User: What surface does this nanobody cover on its target, a superoxide dismutase from Pseudomonadota?

Target: MKTFVILTRRADGAAEHFKRLAKPEVLHVWQGFADGIVRAVHGLVAGPGAAFELESATFEEARDYIEALPYVRENLLHVQYCALKPFSDYEKLVSA

Starting nanobody: QVQLVESGGGLVQAGGSLRLSCAASGSIYRIAVMGWYRQAPGKERELVAAILDDDSTIYADSVKGRFTISRDNAKNTVYLQMNSLKPEDTAVYYCNFLILRRDEDWEEYRLYWGKGTPVTVSS

The predicted pose of the binder on its target:
């Protein structure tokens, strides 16, 4: 299943914590790509943050991966999950 | 389109050395991580080594002290110096690069893999 995850910087996070954790963060992301759970990571136009495209057998696997990110474990980021299903068609969106 | 090509694999006796290379071609903005994985027959692919863009390195415990990762940024190339080779090091070795792609209004990371270079260490 596919899950999109939006990660945004919390206002109370100190810059030195991001600097200290940057390398472990990049390595966790690299490992996620290598394991096939991370398919892409995009920057956000509106502000500091990232969008992750995840592929996993269950939502819990996607959540467990994200919660293990150093920035997330240290409560530096706000996390929003969007679990997805196959899209049917646009007619259902307008027919209510 | 980015392509990665490994070279330097082959057959070597235990105790010997090999130097692997992996070069990226194509349009590249920035490489965040250059890594090496290996996969022996019937086993899961495992991390061997990685080098970050600030030259910090990591190694699997099984290769520490024997293998050295390095890079040449001008050539978009990563190297793996493998010394004191053991039969247990026999595997297909794969490089991968985590590459940042960027344009004016967007950025994304993608992982690219090489096709692999076989290494056989005879006893």
């Amino acid at each position: 299943m596919k899950t999109f995850v939006i990660l945004t910087r919390r206002a109370d996070g100190a810059a030195e914590h991001f600097k200290r954790l940057a390398k472990p963060e990049v390595l966790h992301v690299w490992q996620g790509f290598a394991d096939g759970i991370v398919r892409a990571v995009h920057g956000l136009v509106a502000g500091p943050g990232a969008a992750f495209e995840l592929e996993s057998a269950t939502f819990e696997e996607a959540r467990d991966y994200i919660e293990a990110l150093p920035y997330v474990r240290e409560n530096l980021l706000h996390v929003q999950y969007c679990a997805l299903k196959p899209f049917s068609d646009y007619e259902k969106l307008v027919s209510a | 389109q980015v392509q990665l090509v490994e070279s330097g694999g082959g057959l070597v006796q235990a105790g010997g050395s090999l130097r692997l290379s992996c070069a990226a071609s194509g349009s590249i903005y920035r490489i965040a991580v250059m890594g090496w994985y290996r996969q022996a027959p019937g086993k899961e692919r495992e991390l061997v080594a990685a080098i970050l863009d600030d030259d910090s390195t990591i190694y699997a415990d099984s290769v520490k002290g024997r293998f050295t990762i390095s890079r040449d940024n001008a050539k978009n190339t990563v190297y793996l110096q493998m010394n004191s080779l053991k039969p247990e090091d026999t595997a297909v070795y794969y490089c991968n690069f985590l590459i940042l792609r960027r344009d004016e209004d967007w950025e994304e990371y993608r992982l690219y893999w090489g096709k692999g270079t076989p290494v056989t260490v005879s006893s």

Reply: It covers a helical face, including target Lys23, Leu27, Trp30, Phe33 and Ala34, and a neighbouring strand from Arg39 to Gly43. CDR1, CDR2 and the framework meet the helical face, while CDR3 reaches both regions. Numbering is sequential along each chain. Every structure and binding outcome here is computed, not measured.

User: Each round changes the parent, the best design so far. What do G35S in CDR1 and L111S in CDR3 do?

Reply: The result is expected to be a weaker binder. Ser35 gains contact with target Trp30, but Ser111 keeps only target Phe33, and both it and binder Trp113 lose target Ala34. A small polar residue probably covers this greasy patch poorly.

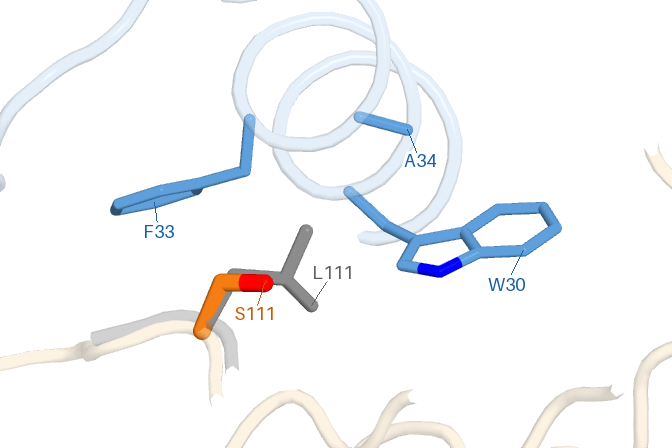
L111S is shown near target Trp30, Phe33 and Ala34, with the old side chain gray, the new one orange and target residues blue. Dashes in these pictures mark polar contacts in a single prediction; the text goes by what most predictions agree on, which may be fewer bonds.

User: What about A50W and L52P in CDR2?

Reply: Expect a much weaker binder. In the parent, Ala50 touches target Trp30, and Leu52 lies against target Lys23 and Leu27. The variant has no reliable placement, so crowding by tryptophan or backbone strain from proline are only guesses.

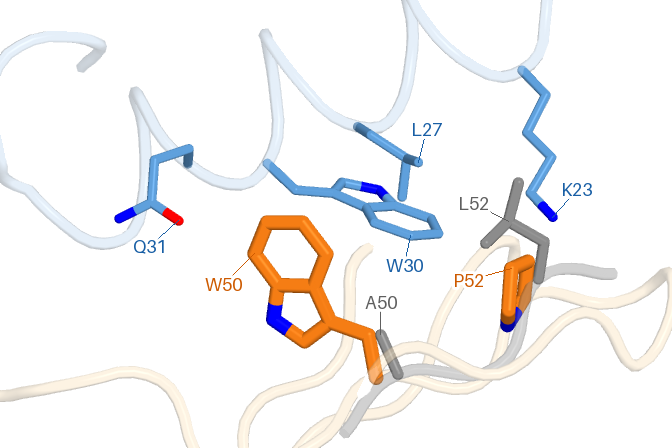
A50W and L52P are shown with target Lys23, Leu27, Trp30 and Gln31.

User: And Y109L in CDR3?

Reply: This is expected to be a stronger binder and becomes the parent. Leucine keeps the backbone hydrogen bond to target Val41 but loses tyrosine's packing against target Phe33 and Val41. The ring seems dispensable, though the contacts don't explain the gain.

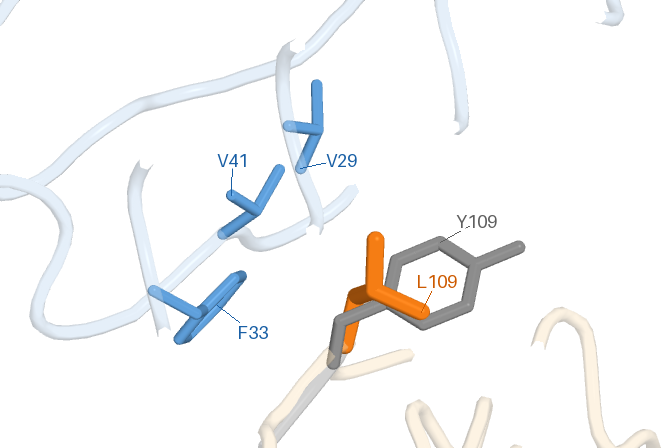
Y109L is shown with target Val29, Phe33 and Val41.

User: How do L52T and E107G fare?

Reply: They give what is expected to be a weaker binder. Thr52 keeps target Leu27 but loses Lys23. In CDR3, Glu107 hydrogen-bonds to target His42 and Gly43 through backbone, whereas glycine only grazes that strand, perhaps because it loosens the loop.

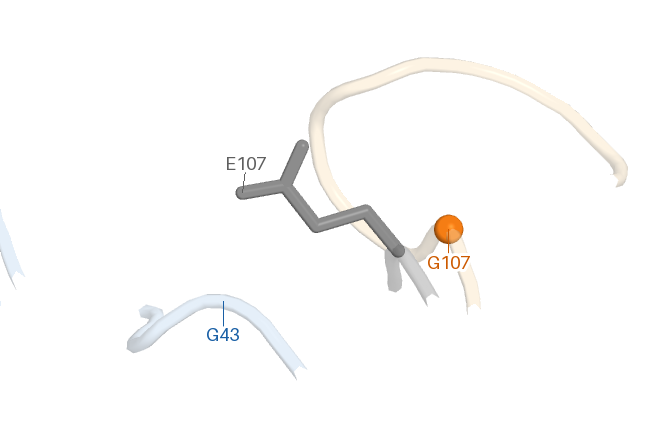
E107G is shown beside target Gly43.

User: What happens with G35N, L52R and N96A?

Reply: A far weaker binder is expected, and no dependable pose emerges. Alanine cannot supply the hydrogen bond from CDR3's Asn96 to target Trp30, arginine brings positive charge near target Lys23, and asparagine adds bulk beside Trp30. Any of these could contribute.

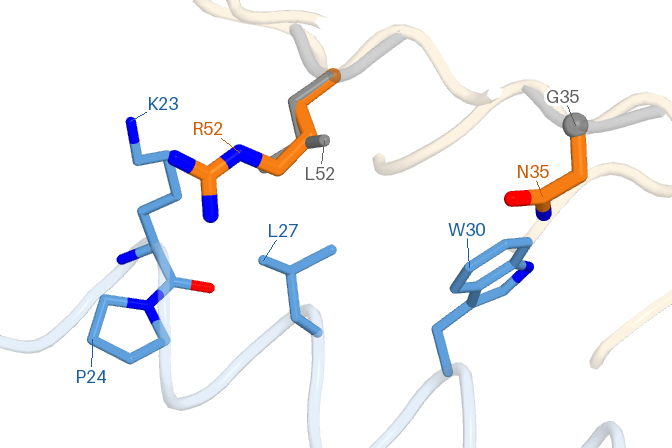
L52R and G35N are laid onto the parent's pose, with target Lys23, Pro24, Leu27 and Trp30.

User: How about L98F in CDR3?

Reply: It is expected to be a weaker binder. Leu98 sits against target Trp30 and Phe33, and phenylalanine also reaches Val26 and Val29. However, binder Glu107 loses target Gly43, and Glu108 loses target His42, suggesting that the ring shifts CDR3 away from the strand.

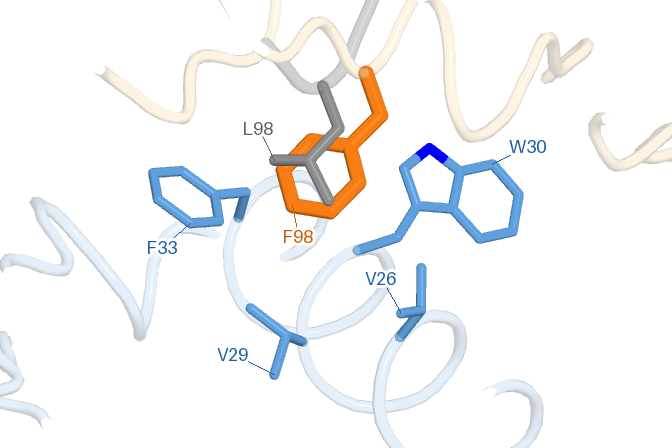
L98F is shown among target Val26, Val29, Trp30 and Phe33.

User: What do A32Y and R110M do?

Reply: The pair is expected to make a stronger binder, and both carry forward. In CDR1, Tyr32 rests on target Val26, which alanine hardly reaches. In CDR3, Met110 meets target Ala40, where arginine only brushes Phe33 and Arg39. Both add nonpolar contact, so either could be responsible.

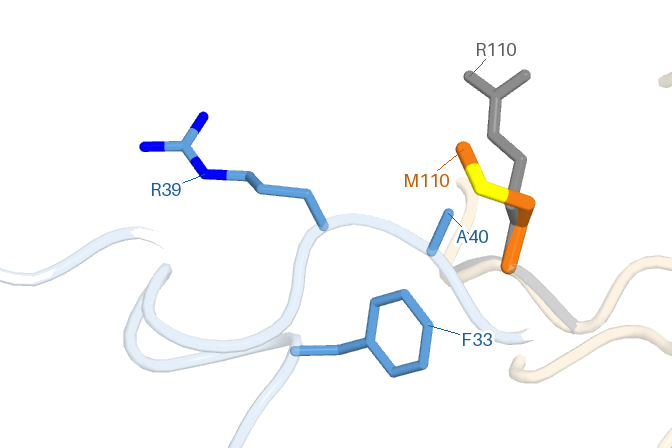
R110M is shown with target Phe33, Arg39 and Ala40.

User: And D55G in CDR2?

Reply: Expected binding is about the same, so the parent stays. Neither residue makes lasting contact with the target, which fits the lack of effect.

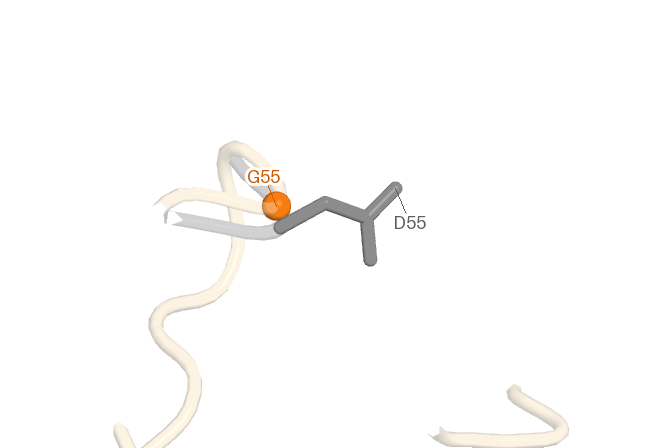
D55G is shown with no target residue close enough to draw.

User: What about R101L in CDR3?

Reply: Here a weaker binder is expected. Neither arginine nor leucine touches the target consistently, so the contacts offer no explanation.

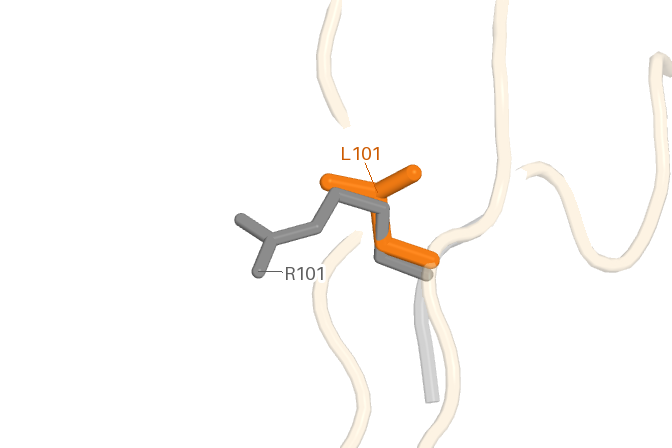
R101L is shown without target residues, as none lies near enough.

User: How do D54F, N96D and L109I fare?

Reply: Together they are expected to make a weaker binder. Phe54 removes a negative charge near target Lys23 and finds no steady contact. Asp96 still hydrogen-bonds to target Trp30. Ile109 keeps the backbone bond but lacks the packing against target Phe33 and Val41 that Leu109 shows in this parent. The effects cannot be separated.

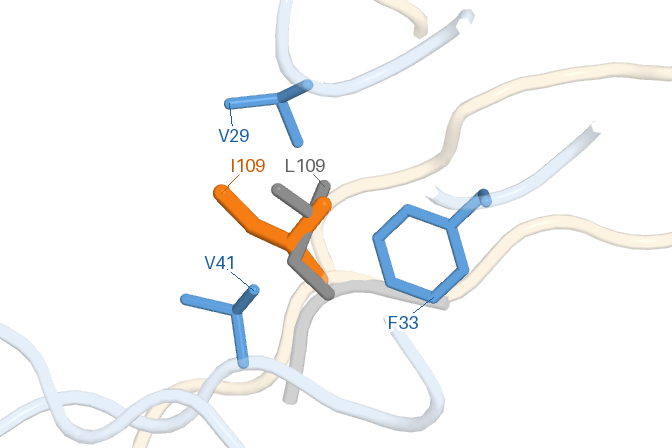
L109I is shown with target Val29, Phe33 and Val41.

User: What follows from L52N, L98N and E108W?

Reply: The expectation is a much weaker binder, with no trustworthy pose. Polar asparagines replace the leucines covering target Leu27, Trp30 and Phe33, plausibly a poor match for those hydrophobic residues. Tryptophan also adds bulk where Glu108 meets target His42.

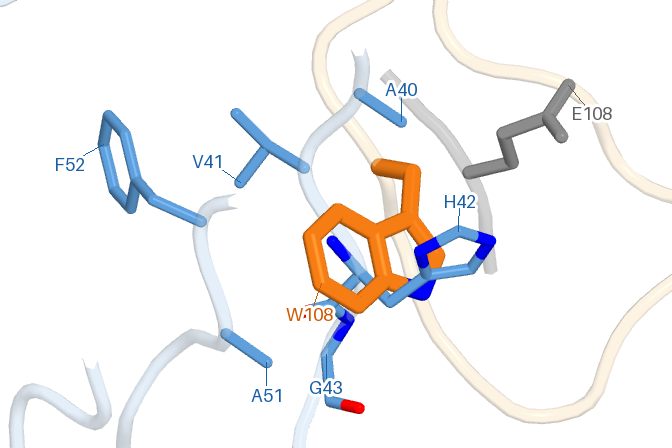
E108W is laid onto the parent's pose, with target Ala40, Val41, His42 and Gly43 among the residues drawn.

User: And A50V alone?

Reply: That is expected to be a weaker binder. Valine touches target Trp30 just as alanine does, so the contacts leave the loss unexplained. Its branching close to the backbone may fit awkwardly.

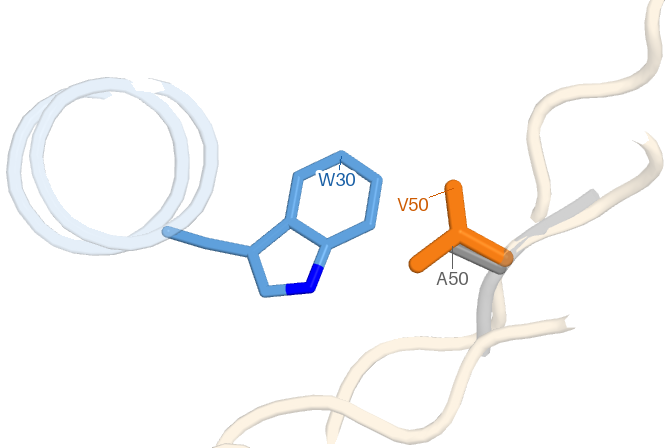
A50V is shown beside target Trp30.

User: What about A50L with N96F?

Reply: They are expected to leave binding roughly unchanged, and neither is kept. Leu50 reaches target Leu27 as well as Trp30, while Phe96 trades the hydrogen bond to Trp30 for nonpolar contact. Binder Trp113 loses target Ala34. Gains and losses may cancel.

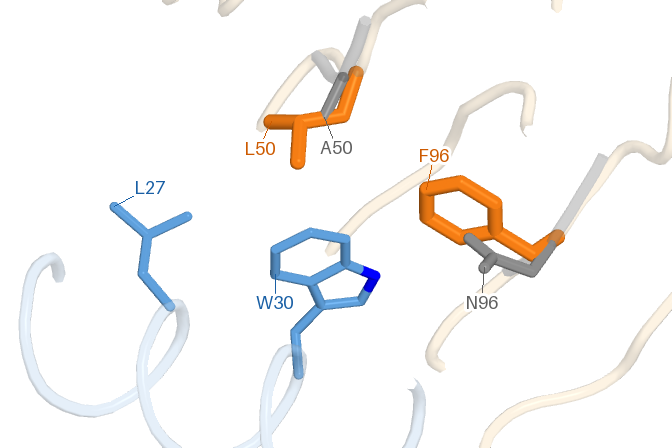
A50L and N96F are shown with target Leu27 and Trp30.

User: What do Y32W, V33F and L52F do?

Reply: This variant is expected to be a far weaker binder and has no credible placement. The original residues touch target Val26, Trp30, and Lys23 with Leu27, respectively. Enlarging them together may overcrowd the helical face.

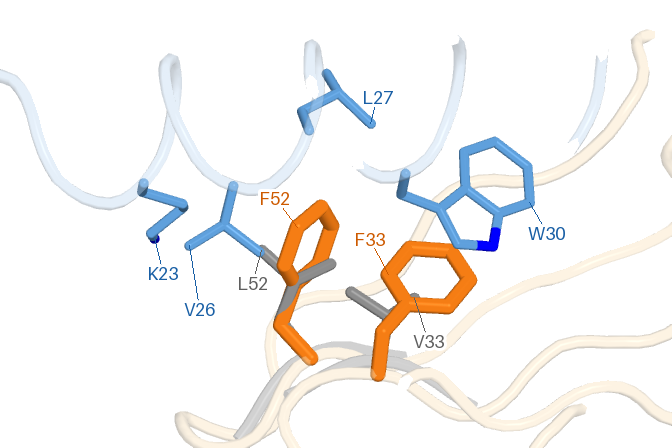
L52F and V33F are shown with target Lys23, Val26, Leu27 and Trp30.

User: How about Y32H and L52N?

Reply: A much weaker binder is expected. His32 still meets target Val26, while Asn52 keeps target Lys23 but loses Leu27. Uncovering that leucine is a plausible cost, though histidine may share the blame.

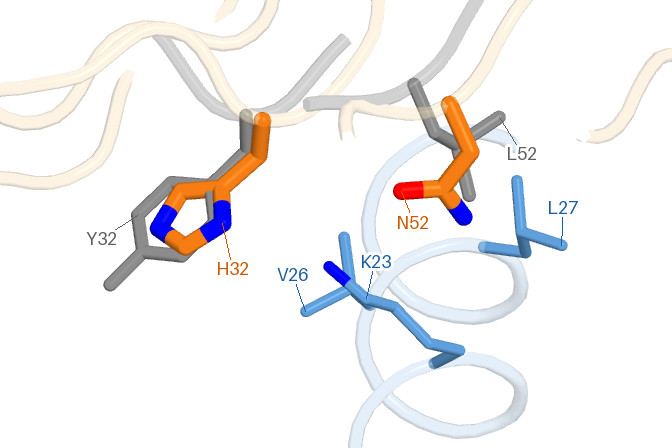
L52N and Y32H are shown with target Lys23, Val26 and Leu27.

User: And A50V, D54T and S56Q, all in CDR2?

Reply: They are expected to yield a far weaker binder. Gln56 loses serine's hydrogen bond to target Lys23, and Thr54 touches that lysine but has no charge to pair with it. Val50 still meets target Trp30, but binder Asn96 loses its hydrogen bond there. The loss exceeds that from A50V alone, suggesting that the lysine's partners matter.

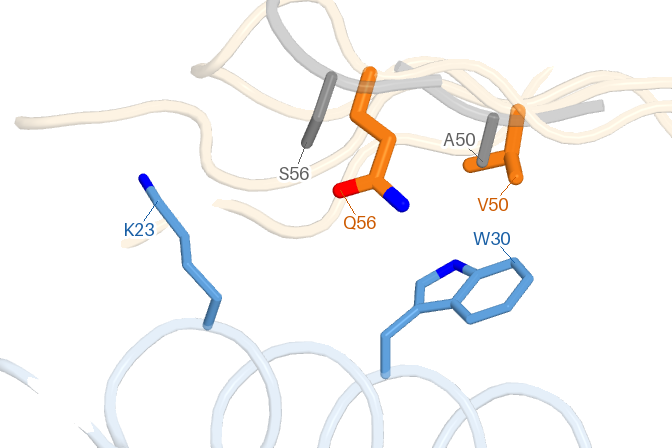
A50V and S56Q are shown with target Lys23 and Trp30.

User: What happens with S56D, R102K and W106H?

Reply: This is expected to be a stronger binder and becomes the parent. Asp56 turns the hydrogen bond with target Lys23 into a salt bridge. In CDR3, position 102 has no steady target contact either way, and His106 loses tryptophan's faint touch on target His42. The charge pair is the likeliest cause, though it isn't tested alone.

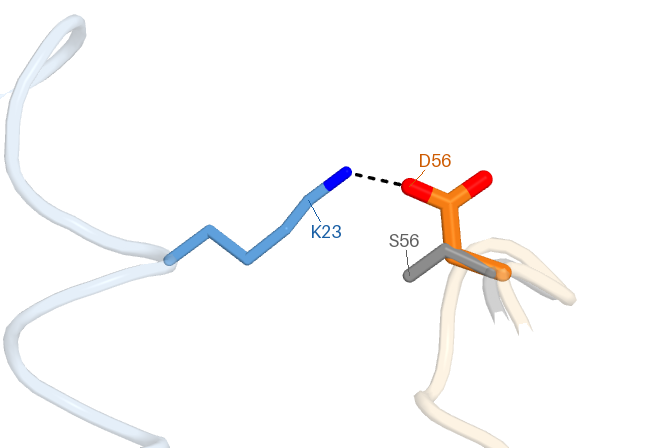
S56D is shown beside target Lys23.

User: What about L98Y?

Reply: Expect a much weaker binder. Like phenylalanine, tyrosine adds target Val26 and Val29 to leucine's contacts with Trp30 and Phe33. An aromatic ring may be too bulky here, and the hydroxyl may be awkward to bury.

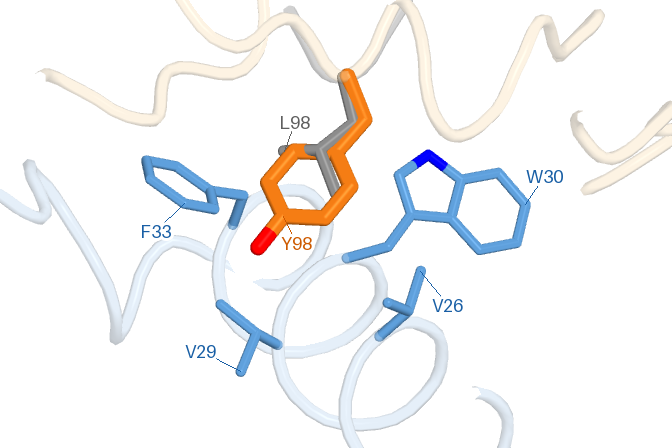
L98Y is shown among target Val26, Val29, Trp30 and Phe33.

User: Which design is best overall?

Reply: The one carrying A32Y, S56D, R102K, W106H, Y109L and R110M. It is expected to be a far stronger binder than the start, and its interface is confidently predicted.

Final nanobody: QVQLVESGGGLVQAGGSLRLSCAASGSIYRIYVMGWYRQAPGKERELVAAILDDDDTIYADSVKGRFTISRDNAKNTVYLQMNSLKPEDTAVYYCNFLILRKDEDHEELMLYWGKGTPVTVSS

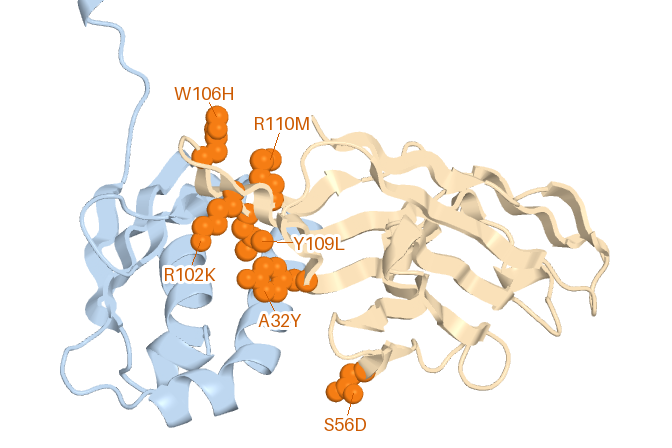
The final complex shows the target in pale blue, the binder in pale orange and the side chains that differ from the start as orange spheres.

User: So what does this target want from a binder?

Reply: The predictions favor close, mostly nonpolar cover for the helical face. Binder Val33, Tyr37, Leu47, Ala50 and Leu98 surround target Trp30, with Asn96 supplying a hydrogen bond. Binder Leu52 and Ile58 cover target Leu27, Tyr32 meets target Val26, and Leu111 covers target Phe33 and Ala34.

At target Lys23, they favor acidic partners, the binder's Asp54 and Asp56. Along the strand, they favor backbone hydrogen bonds from binder Glu107 and Leu109 to target Gly43 and Val41, with binder Met110 against target Ala40.

They disfavor aromatic rings at binder position 98, valine at 50 and leucine at 101. Replacing binder Leu52 also looks risky, although it is never changed alone. Extra contact with the helical face is not enough in itself, particularly when CDR3 loses its hold on the strand.